# Designing a minibinder for a nucleotidyltransferase domain-containing protein

Target, from Candidatus Rokubacteria bacterium: MSVLAAVTALLTAHRTRFALIGAAAMAVHGVSRATSDLDLLVVNVECLQTSYWKSSELGGADVAIHAGDVDDPLAGVIRIRESEASQPLDLVVGRGPWVPAVLQRARDAEIEGVRLPVATPSDLILLKLYAGGSQDAWDIEQLLAAGDSAAIGAAVERELPALPTEARHLWRRIRG

Starting binder, 79 residues: GVERIVEGFKRAFDRIAEEVRREYEREGLDVREVKDEFLLLLTKAVFKEYRKIVEKYKSPEVARELNKVFQERSESRYV

This is the structural model for those sequences.
């Protein structure tokens, strides 16, 4: 059983909502990437407790938990890997009133033999705008081009008011 | 083949990056001090070229290879 399969089963057993984000999610939407990184989004802060990850299904996998400070944009990050040589699975614990809706809009898809919720293109754009990296503009253009650009853009604009002002400024510069 | 398309795109990337850099320098701006703005302008201009190529060839392999070029060049870039 892969780390992805084991972790998604554990999250489901705990009734923790999650979604695939990042490069793997972009690949599901047809954005060609040369990465193997696996990233999941959650909002349940119980994931930041070591006891959450005690399960025979994880076996001896290494679980590294990094809680964020009260002012950090993320509540924390959990990195799970079977060995130092294996690809890690990262869980990002999101913060903010807009993040739960990202999980609710996510749609099931299959990757690496695992069926799991995948964030929509517009929500992937919101996450990149929230992170504020100017190097993400290429990915945002690719996400807009992966589907109905007008509909994706409109969905981004509907959600932007709930994000920091800097995200709206970055969006205007990318679109303008 | 794909290799000639990739070479053409690399040359286009380099030409566009130099044009944007010169524009900033004519305005008296140091691109290192406005790096985020520079990368945004570069991205928009290069993406137009990318779209033309991808629409012309309609090939997933071409799209993937051009994405690799952008990622590699933007990481190794002008600093």
């Amino acid at each position: 059983m892969s780390v992805l399969a084991a972790v998604t089963a554990l999250l489901t057993a705990h009734r923790t909502r999650f979604a695939l984000i990042g490069a793997a999610a972009m690949a599901v939407h047809g954005v060609s990437r040369a990465t193997s990184d696996l990233d999941l989004l959650v909002v349940n802060v119980e994931c930041l407790q070591t006891s959450y990850w005690k399960s025979s299904e994880l076996g001896g996998a290494d679980v590294a938990i990094h809680a964020g400070d009260v002012d950090d944009p993320l509540a924390g990050v959990i990195r799970i890997r079977e060995s130092e040589a294996s690809q890690p699975l990262d869980l990002v614990v999101g913060r903010g009133p807009w993040v739960p809706a990202v999980l609710q809009r996510a749609r099931d898809a299959e990757i690496e033999g695992v069926r799991l919720p995948v964030a929509t293109p517009s929500d992937l754009i919101l996450l990149k705008l929230y992170a504020g990296g100017s190097q993400d503009a290429w990915d945002i253009e690719q996400l807009l081009a992966a589907g109905d650009s007008a509909a994706i853009g409109a969905a981004v604009e509907r959600e932007l008011p709930a994000l920091p002002t800097e995200a709206r400024h970055l969006w205007r510069r990318i679109r303008g | 083949g794909v290799e000639r398309i990739v070479e053409g795109f690399k040359r286009a990337f380099d030409r566009i990056a130099e044009e944007v850099r010169r524009e900033y320098e004519r305005e008296g701006l140091d691109v290192r001090e406005v790096k985020d703005e520079f990368l945004l302008l570069l991205t928009k201009a290069v993406f137009k070229e990318y779209r033309k190529i991808v629409e012309k060839y309609k090939s997933p392999e071409v799209a993937r290879e051009l994405n690799k070029v952008f990622q590699e060049r933007s990481e190794s870039r002008y600093v």

The target site comprises helical stretches around W138 and R173 and loops around S32 and S134. The binder meets it with its second and third helices. All structures and binding outcomes here are computed, with no measurements behind them.

## 1. Candidate L42F

Problem: Binder L42, on helix 2, makes no steady target contact. Is L42F likely to hurt the interaction?

Solution: No, predicted binding stays about the same. The phenylalanine also misses the target, which probably explains the tolerance. L42 stays.

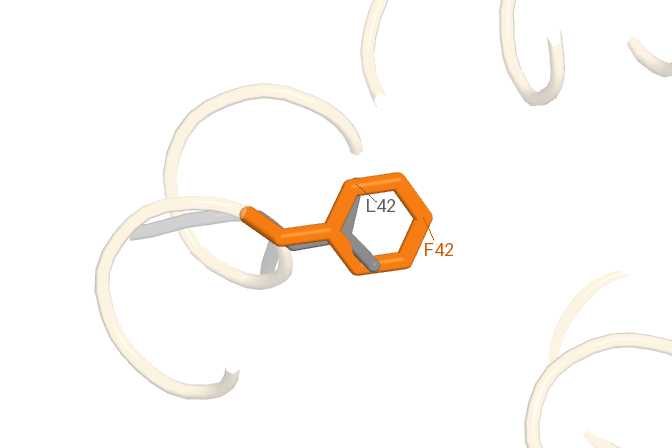
L42F, with no target residue nearby; close-ups show old side chains gray, new ones orange and target residues blue. Each close-up shows one of several predicted models, with close polar atoms joined by dashes; some don't hold up in repeat predictions, and the text doesn't count them.

## 2. Candidate E37L

Problem: Binder E37, on helix 2, forms a salt bridge with target R173. What is the expected effect of E37L?

Solution: It is expected to diminish binding. Leucine makes no lasting contact, and losing the charge pair is the likely cost. E37 stays.

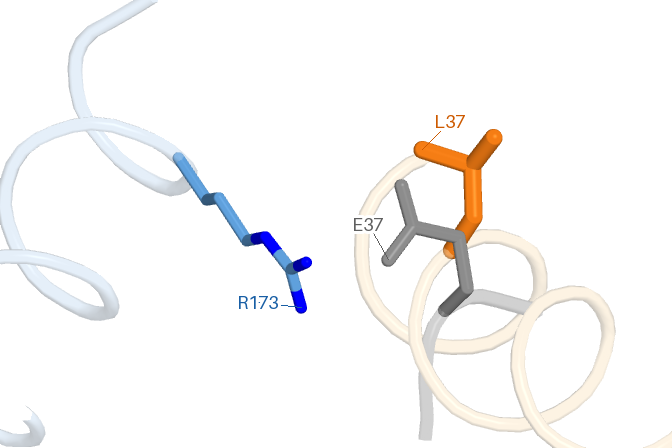
E37L beside target R173.

## 3. Candidate L39M

Problem: Binder L39, on helix 2, only grazes target S134 and Q135. With L39M, is binding predicted to drop?

Solution: No, it is predicted to stay roughly level. Methionine rests against S134, but small contacts lapse elsewhere, perhaps offsetting that gain. The swap is not kept.

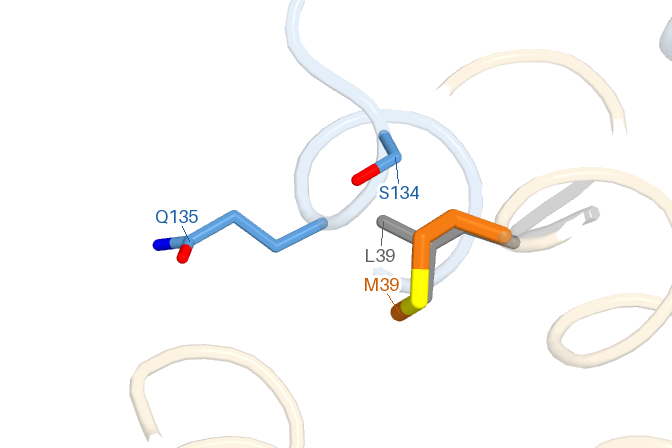
L39M beside target S134 and Q135.

## 4. Candidate T43M + R51V

Problem: On binder helix 2, T43 lies against target A137 and W138, while R51 has no steady partner. Is T43M + R51V better, worse or the same as the running best?

Solution: Far worse, by prediction, with no reliable placement on the target. Methionine may be too long for threonine's space, though either swap could be responsible. Both are dropped.

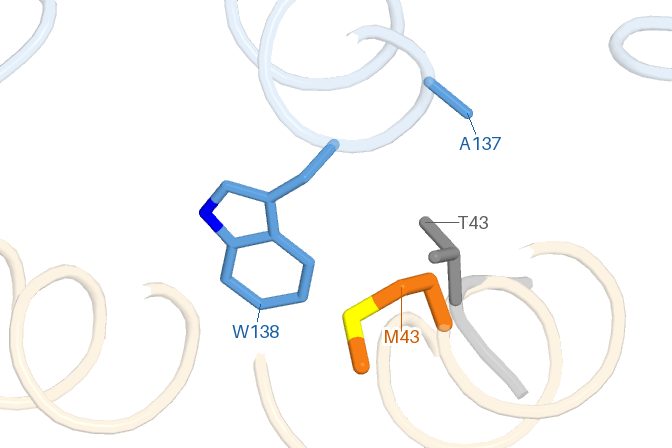
T43M overlaid on the earlier pose, with target A137 and W138.

## 5. Candidate Y50T + F70L

Problem: Binder Y50 (helix 2) and F70 (helix 3) both touch target W138, and Y50 also lies against Q142 and hydrogen-bonds to it. What affinity change is expected for Y50T + F70L?

Solution: A predicted decrease. The binder shifts, and T50 loses contact. L70 touches W138 and makes a backbone hydrogen bond with it, while binder F13 reaches W138 and R51 pairs with target E141. These gains apparently fall short of replacing the tyrosine. Neither swap is kept.

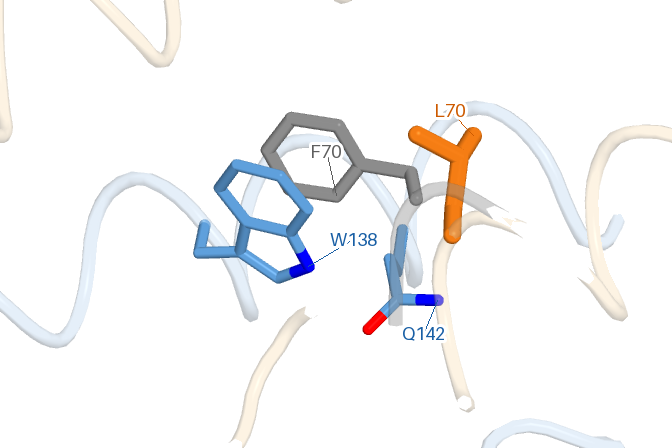
F70L with target W138 and Q142.

## 6. Candidate R64L + F70L

Problem: On binder helix 3, R64 touches target S32 and F70 touches W138. Is R64L + F70L likely to hurt the interaction?

Solution: No, predicted binding is about the same. L64 leaves the target, and the binder shifts again, with the same new contacts for L70, F13 and R51. Y50 gives up W138 and its Q142 hydrogen bond but reaches target A145. Gains and losses seem to balance, and the running best stands.

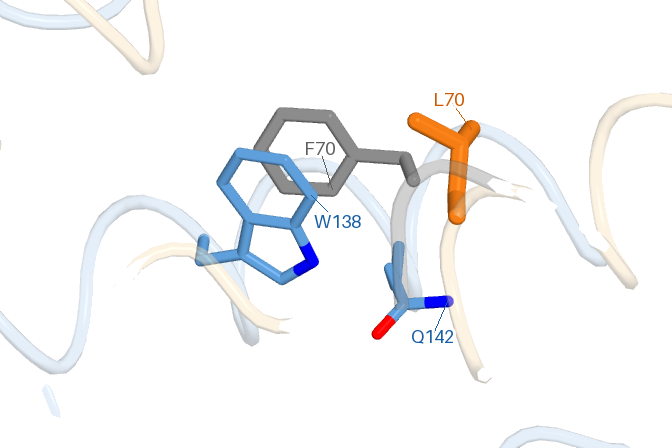
F70L with target W138 and Q142.

## 7. Candidate Y50I + F70P

Problem: Binder Y50 contacts target W138 and Q142, and F70 contacts W138. What is the expected effect of Y50I + F70P?

Solution: It is expected to diminish binding sharply, and no convincing complex emerges. Isoleucine lacks tyrosine's ring and hydroxyl, and proline tends to break helices, so either could be at fault. Both are discarded.

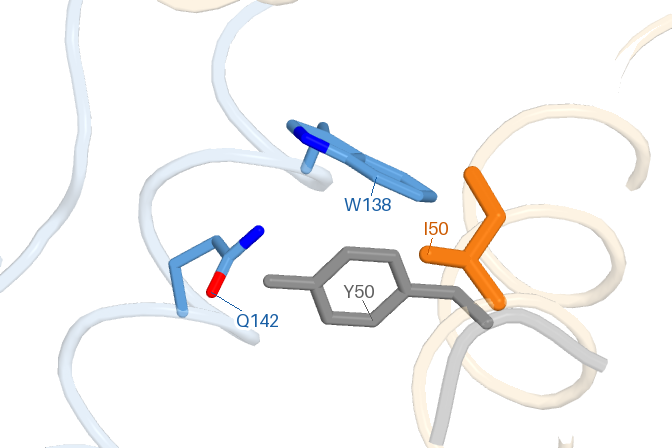
Y50I overlaid on the earlier pose, with target W138 and Q142.

## 8. Candidate Y50H

Problem: Binder Y50 lies against target W138 and hydrogen-bonds to Q142. With Y50H alone, is binding predicted to drop?

Solution: Yes, it is predicted to drop steeply, leaving the pose uncertain. Histidine is aromatic but shorter and more polar, so it probably cannot supply tyrosine's reach and packing here. Y50 stays.

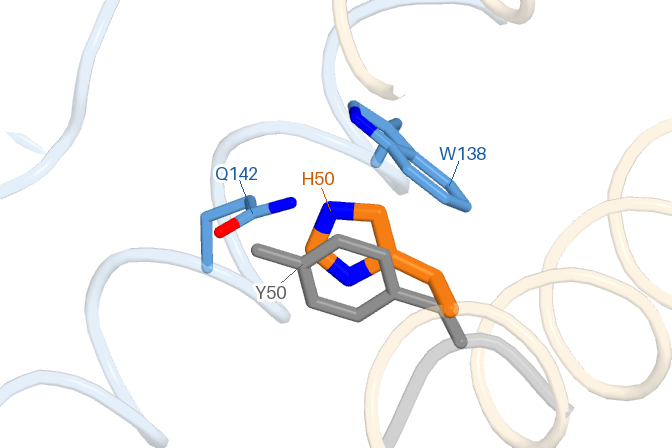
Y50H beside target W138 and Q142.

## 9. Candidate F47E

Problem: Binder F47, on helix 2, nestles against target W138, E141 and Q142. Is F47E better, worse or the same as the running best?

Solution: Far worse in the prediction, with no dependable pose. The swap removes a hydrophobic ring and would put a negative charge near E141, both plausible costs. F47 stays.

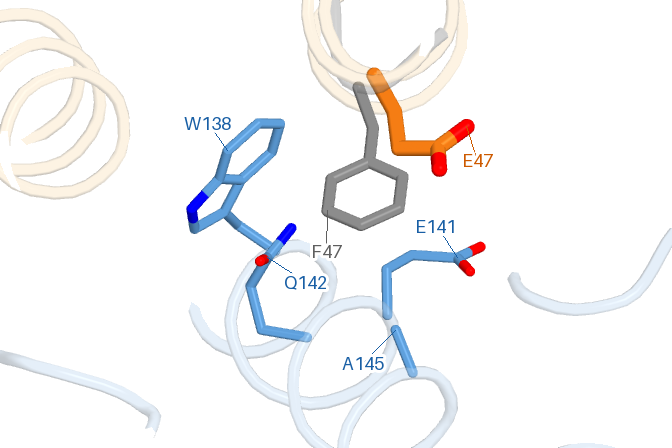
F47E among target W138, E141, Q142 and A145.

## 10. Candidate R64K

Problem: Binder R64 rests on target loop residue S32. What affinity change is expected for R64K?

Solution: None to speak of is predicted. Lysine only brushes S32 and R33. Together with candidate 6, this suggests the arginine contributes little. The running best is unchanged.

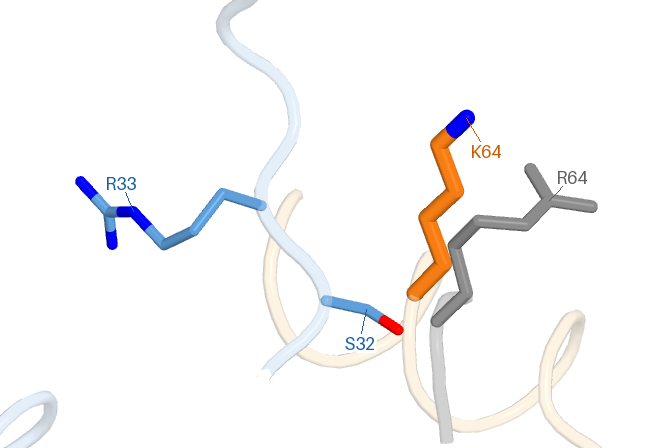
R64K beside target S32 and R33.

## 11. Candidate L40A + F70Y

Problem: Binder L40, on helix 2, touches target L170 and R173, while F70 touches W138. Is L40A + F70Y likely to hurt the interaction?

Solution: Yes, it is predicted to hurt. Y70 keeps W138, but A40 loses L170, and binder K44 loses its hydrogen bond to the R173 backbone. Alanine may be too small, although the added hydroxyl at 70 could also matter. Neither swap is kept.

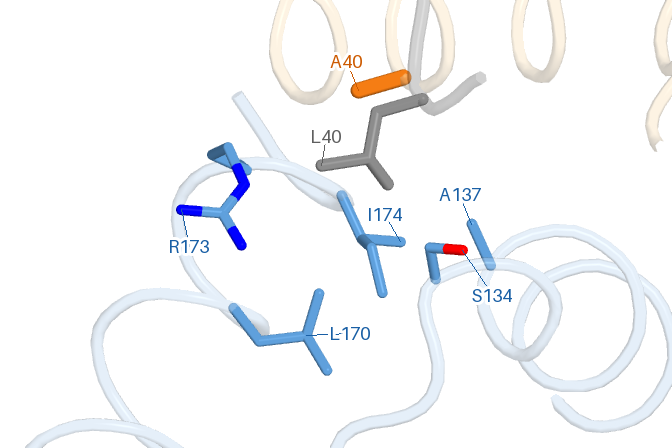
L40A near target A137, L170, R173 and I174.

## 12. Candidate E75L

Problem: Binder E75, in the loop after helix 3, has no steady target contact. What is the expected effect of E75L?

Solution: It is expected to enhance binding. Leucine settles against target Q135, probably burying surface that the water-loving glutamate leaves exposed. This candidate becomes the running best.

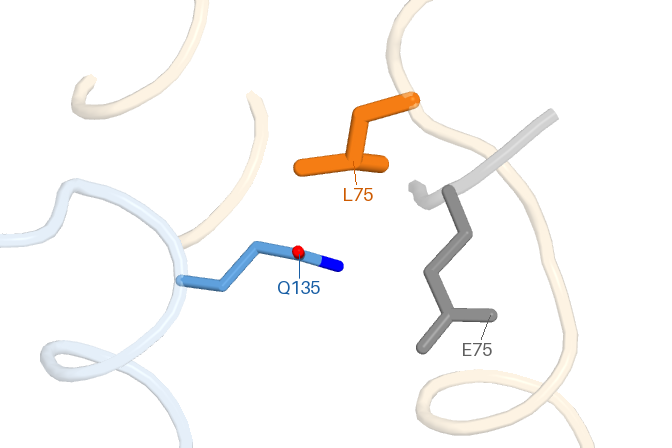
E75L beside target Q135.

## 13. Candidate V46I + F70L

Problem: Binder V46, on helix 2, and F70 both press on target W138. With V46I + F70L, is binding predicted to drop?

Solution: No, it is predicted to rise. I46 keeps W138, and L70 touches W138 and Q142. The binder shifts: F13 reaches W138, D36 and L39 meet target S134, and Y50 leaves W138 and Q142.

Every F70L candidate has shifted this way, suggesting that the smaller side chain lets the binder reseat around the tryptophan. Its earlier pairings bring no predicted gain, however, so I46 or L75 may contribute. Both swaps join the running best.

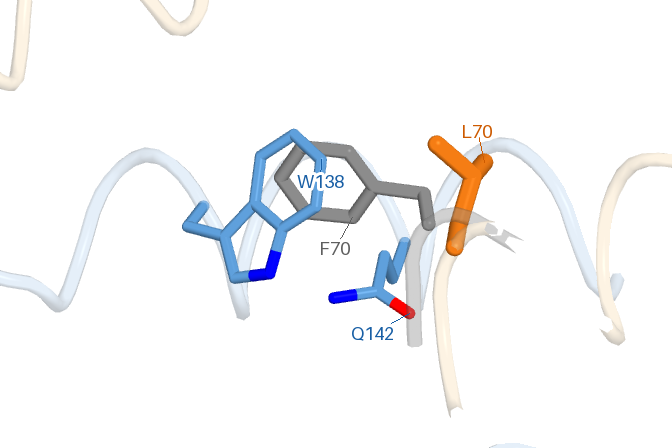
F70L with target W138 and Q142.

## 14. Candidate L70F + L75E

Problem: Binder L70 touches target W138 and Q142, and L75 now touches W138 too. Is L70F + L75E better, worse or the same as the running best?

Solution: Far worse, as modelled. F70 touches W138, E75 disengages, and the binder shifts, restoring Y50's old contacts but pulling F13 off W138. Only V46I remains of the accepted swaps, and it apparently cannot sustain the new arrangement alone. Both leucines stay.

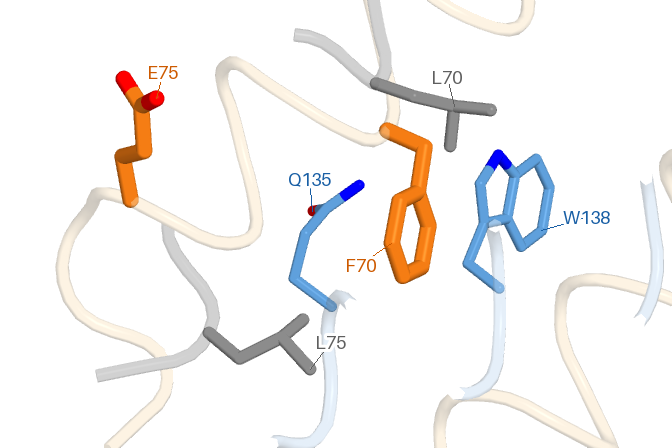
L70F + L75E with target Q135 and W138.

## 15. Candidate F47D

Problem: Binder F47 still sits against target W138, E141 and Q142. What affinity change is expected for F47D?

Solution: A large predicted decrease, with no trustworthy pose. Like glutamate, aspartate probably fails by replacing the ring with an acid next to E141. F47 stays.

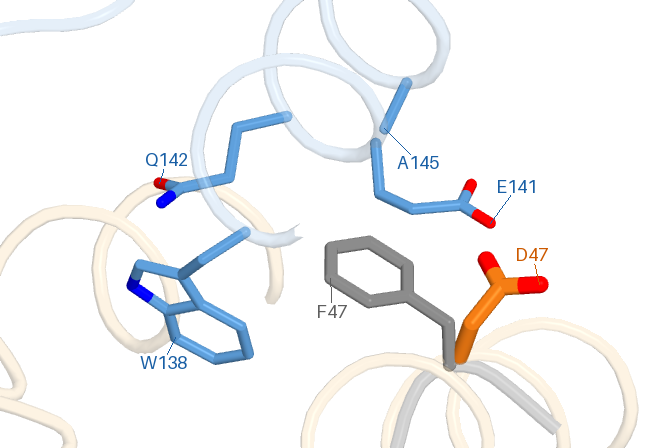
F47D overlaid on the earlier pose, with target W138, E141, Q142 and A145.

## 16. Candidate L40W + L75I

Problem: Binder L40 now contacts target R173 and I174, while L75 contacts W138. Is L40W + L75I likely to hurt the interaction?

Solution: Yes, it is predicted to hurt badly. I75 keeps W138, W40 trades I174 for A137, and binder T43 loses target E141. Tryptophan may be too bulky, but these modest contact changes do not explain so large a fall. Both swaps are dropped.

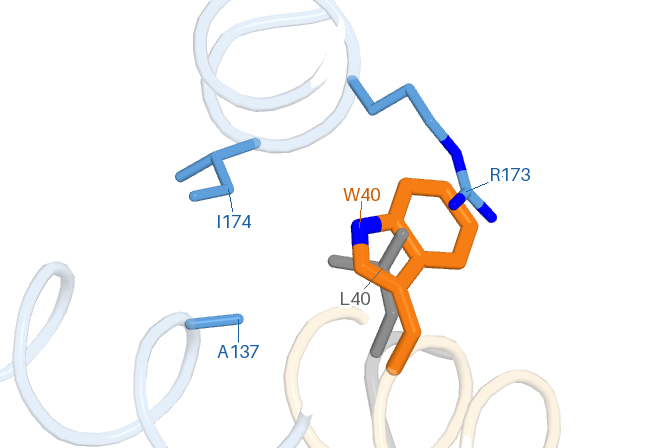
L40W beside target A137, R173 and I174.

## 17. Candidate L39F + N67R

Problem: Binder L39 touches target S134, and N67, on helix 3, now only skims A145 and A146. What is the expected effect of L39F + N67R?

Solution: It is expected to enhance binding. F39 covers S134 and Q135, R67 lies against both alanines, and binder S76 gains a hydrogen bond to Q135. The larger side chains probably fill gaps at the interface's edges, though their contributions cannot be separated. Both are kept.

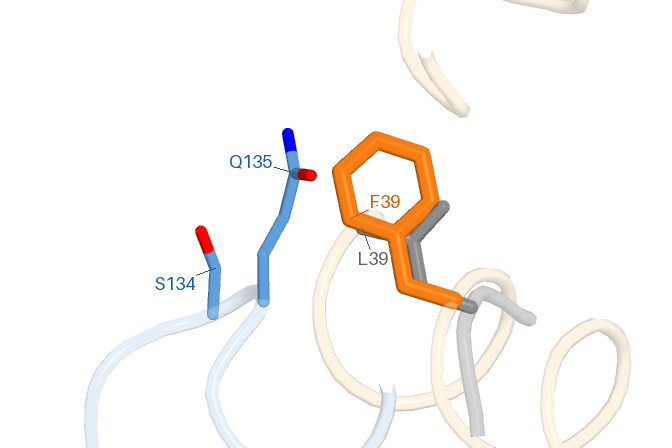
L39F beside target S134 and Q135.

## What this target wants

The best design carries L39F + V46I + N67R + F70L + E75L and is predicted to bind far better than the start.

Final binder: GVERIVEGFKRAFDRIAEEVRREYEREGLDVREVKDEFFLLLTKAIFKEYRKIVEKYKSPEVARELRKVLQERSLSRYV

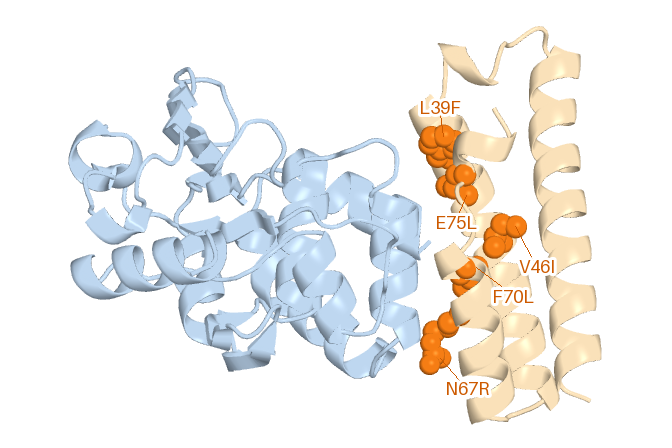
The final complex, with the target pale blue, the binder pale orange and changed side chains as orange spheres.

The predictions favor a largely hydrophobic cradle around target W138, built from binder F13, T43, I46, F47, L70 and L75. The clearest single-swap evidence supports a ring at 47 and leucine over glutamate at 75. Tyrosine is favored at 50, although its partner ends up being target A145.

Near target R173, the models prefer an acid at binder 37 and, less certainly, a mid-sized hydrophobic residue at 40. Binder K44 hydrogen-bonds to the R173 backbone, R51 pairs with target E141, and Q71 hydrogen-bonds to the backbone of target G30 and S32. At the edges, the larger F39 and R67 are favored as a pair, while positions 42 and 64 appear tolerant.

The predictions argue against acids at 47, shortening Y50 and removing the charge at 37. Methionine at 43, proline at 70, and alanine or tryptophan at 40 also look risky, though each appears only alongside another swap.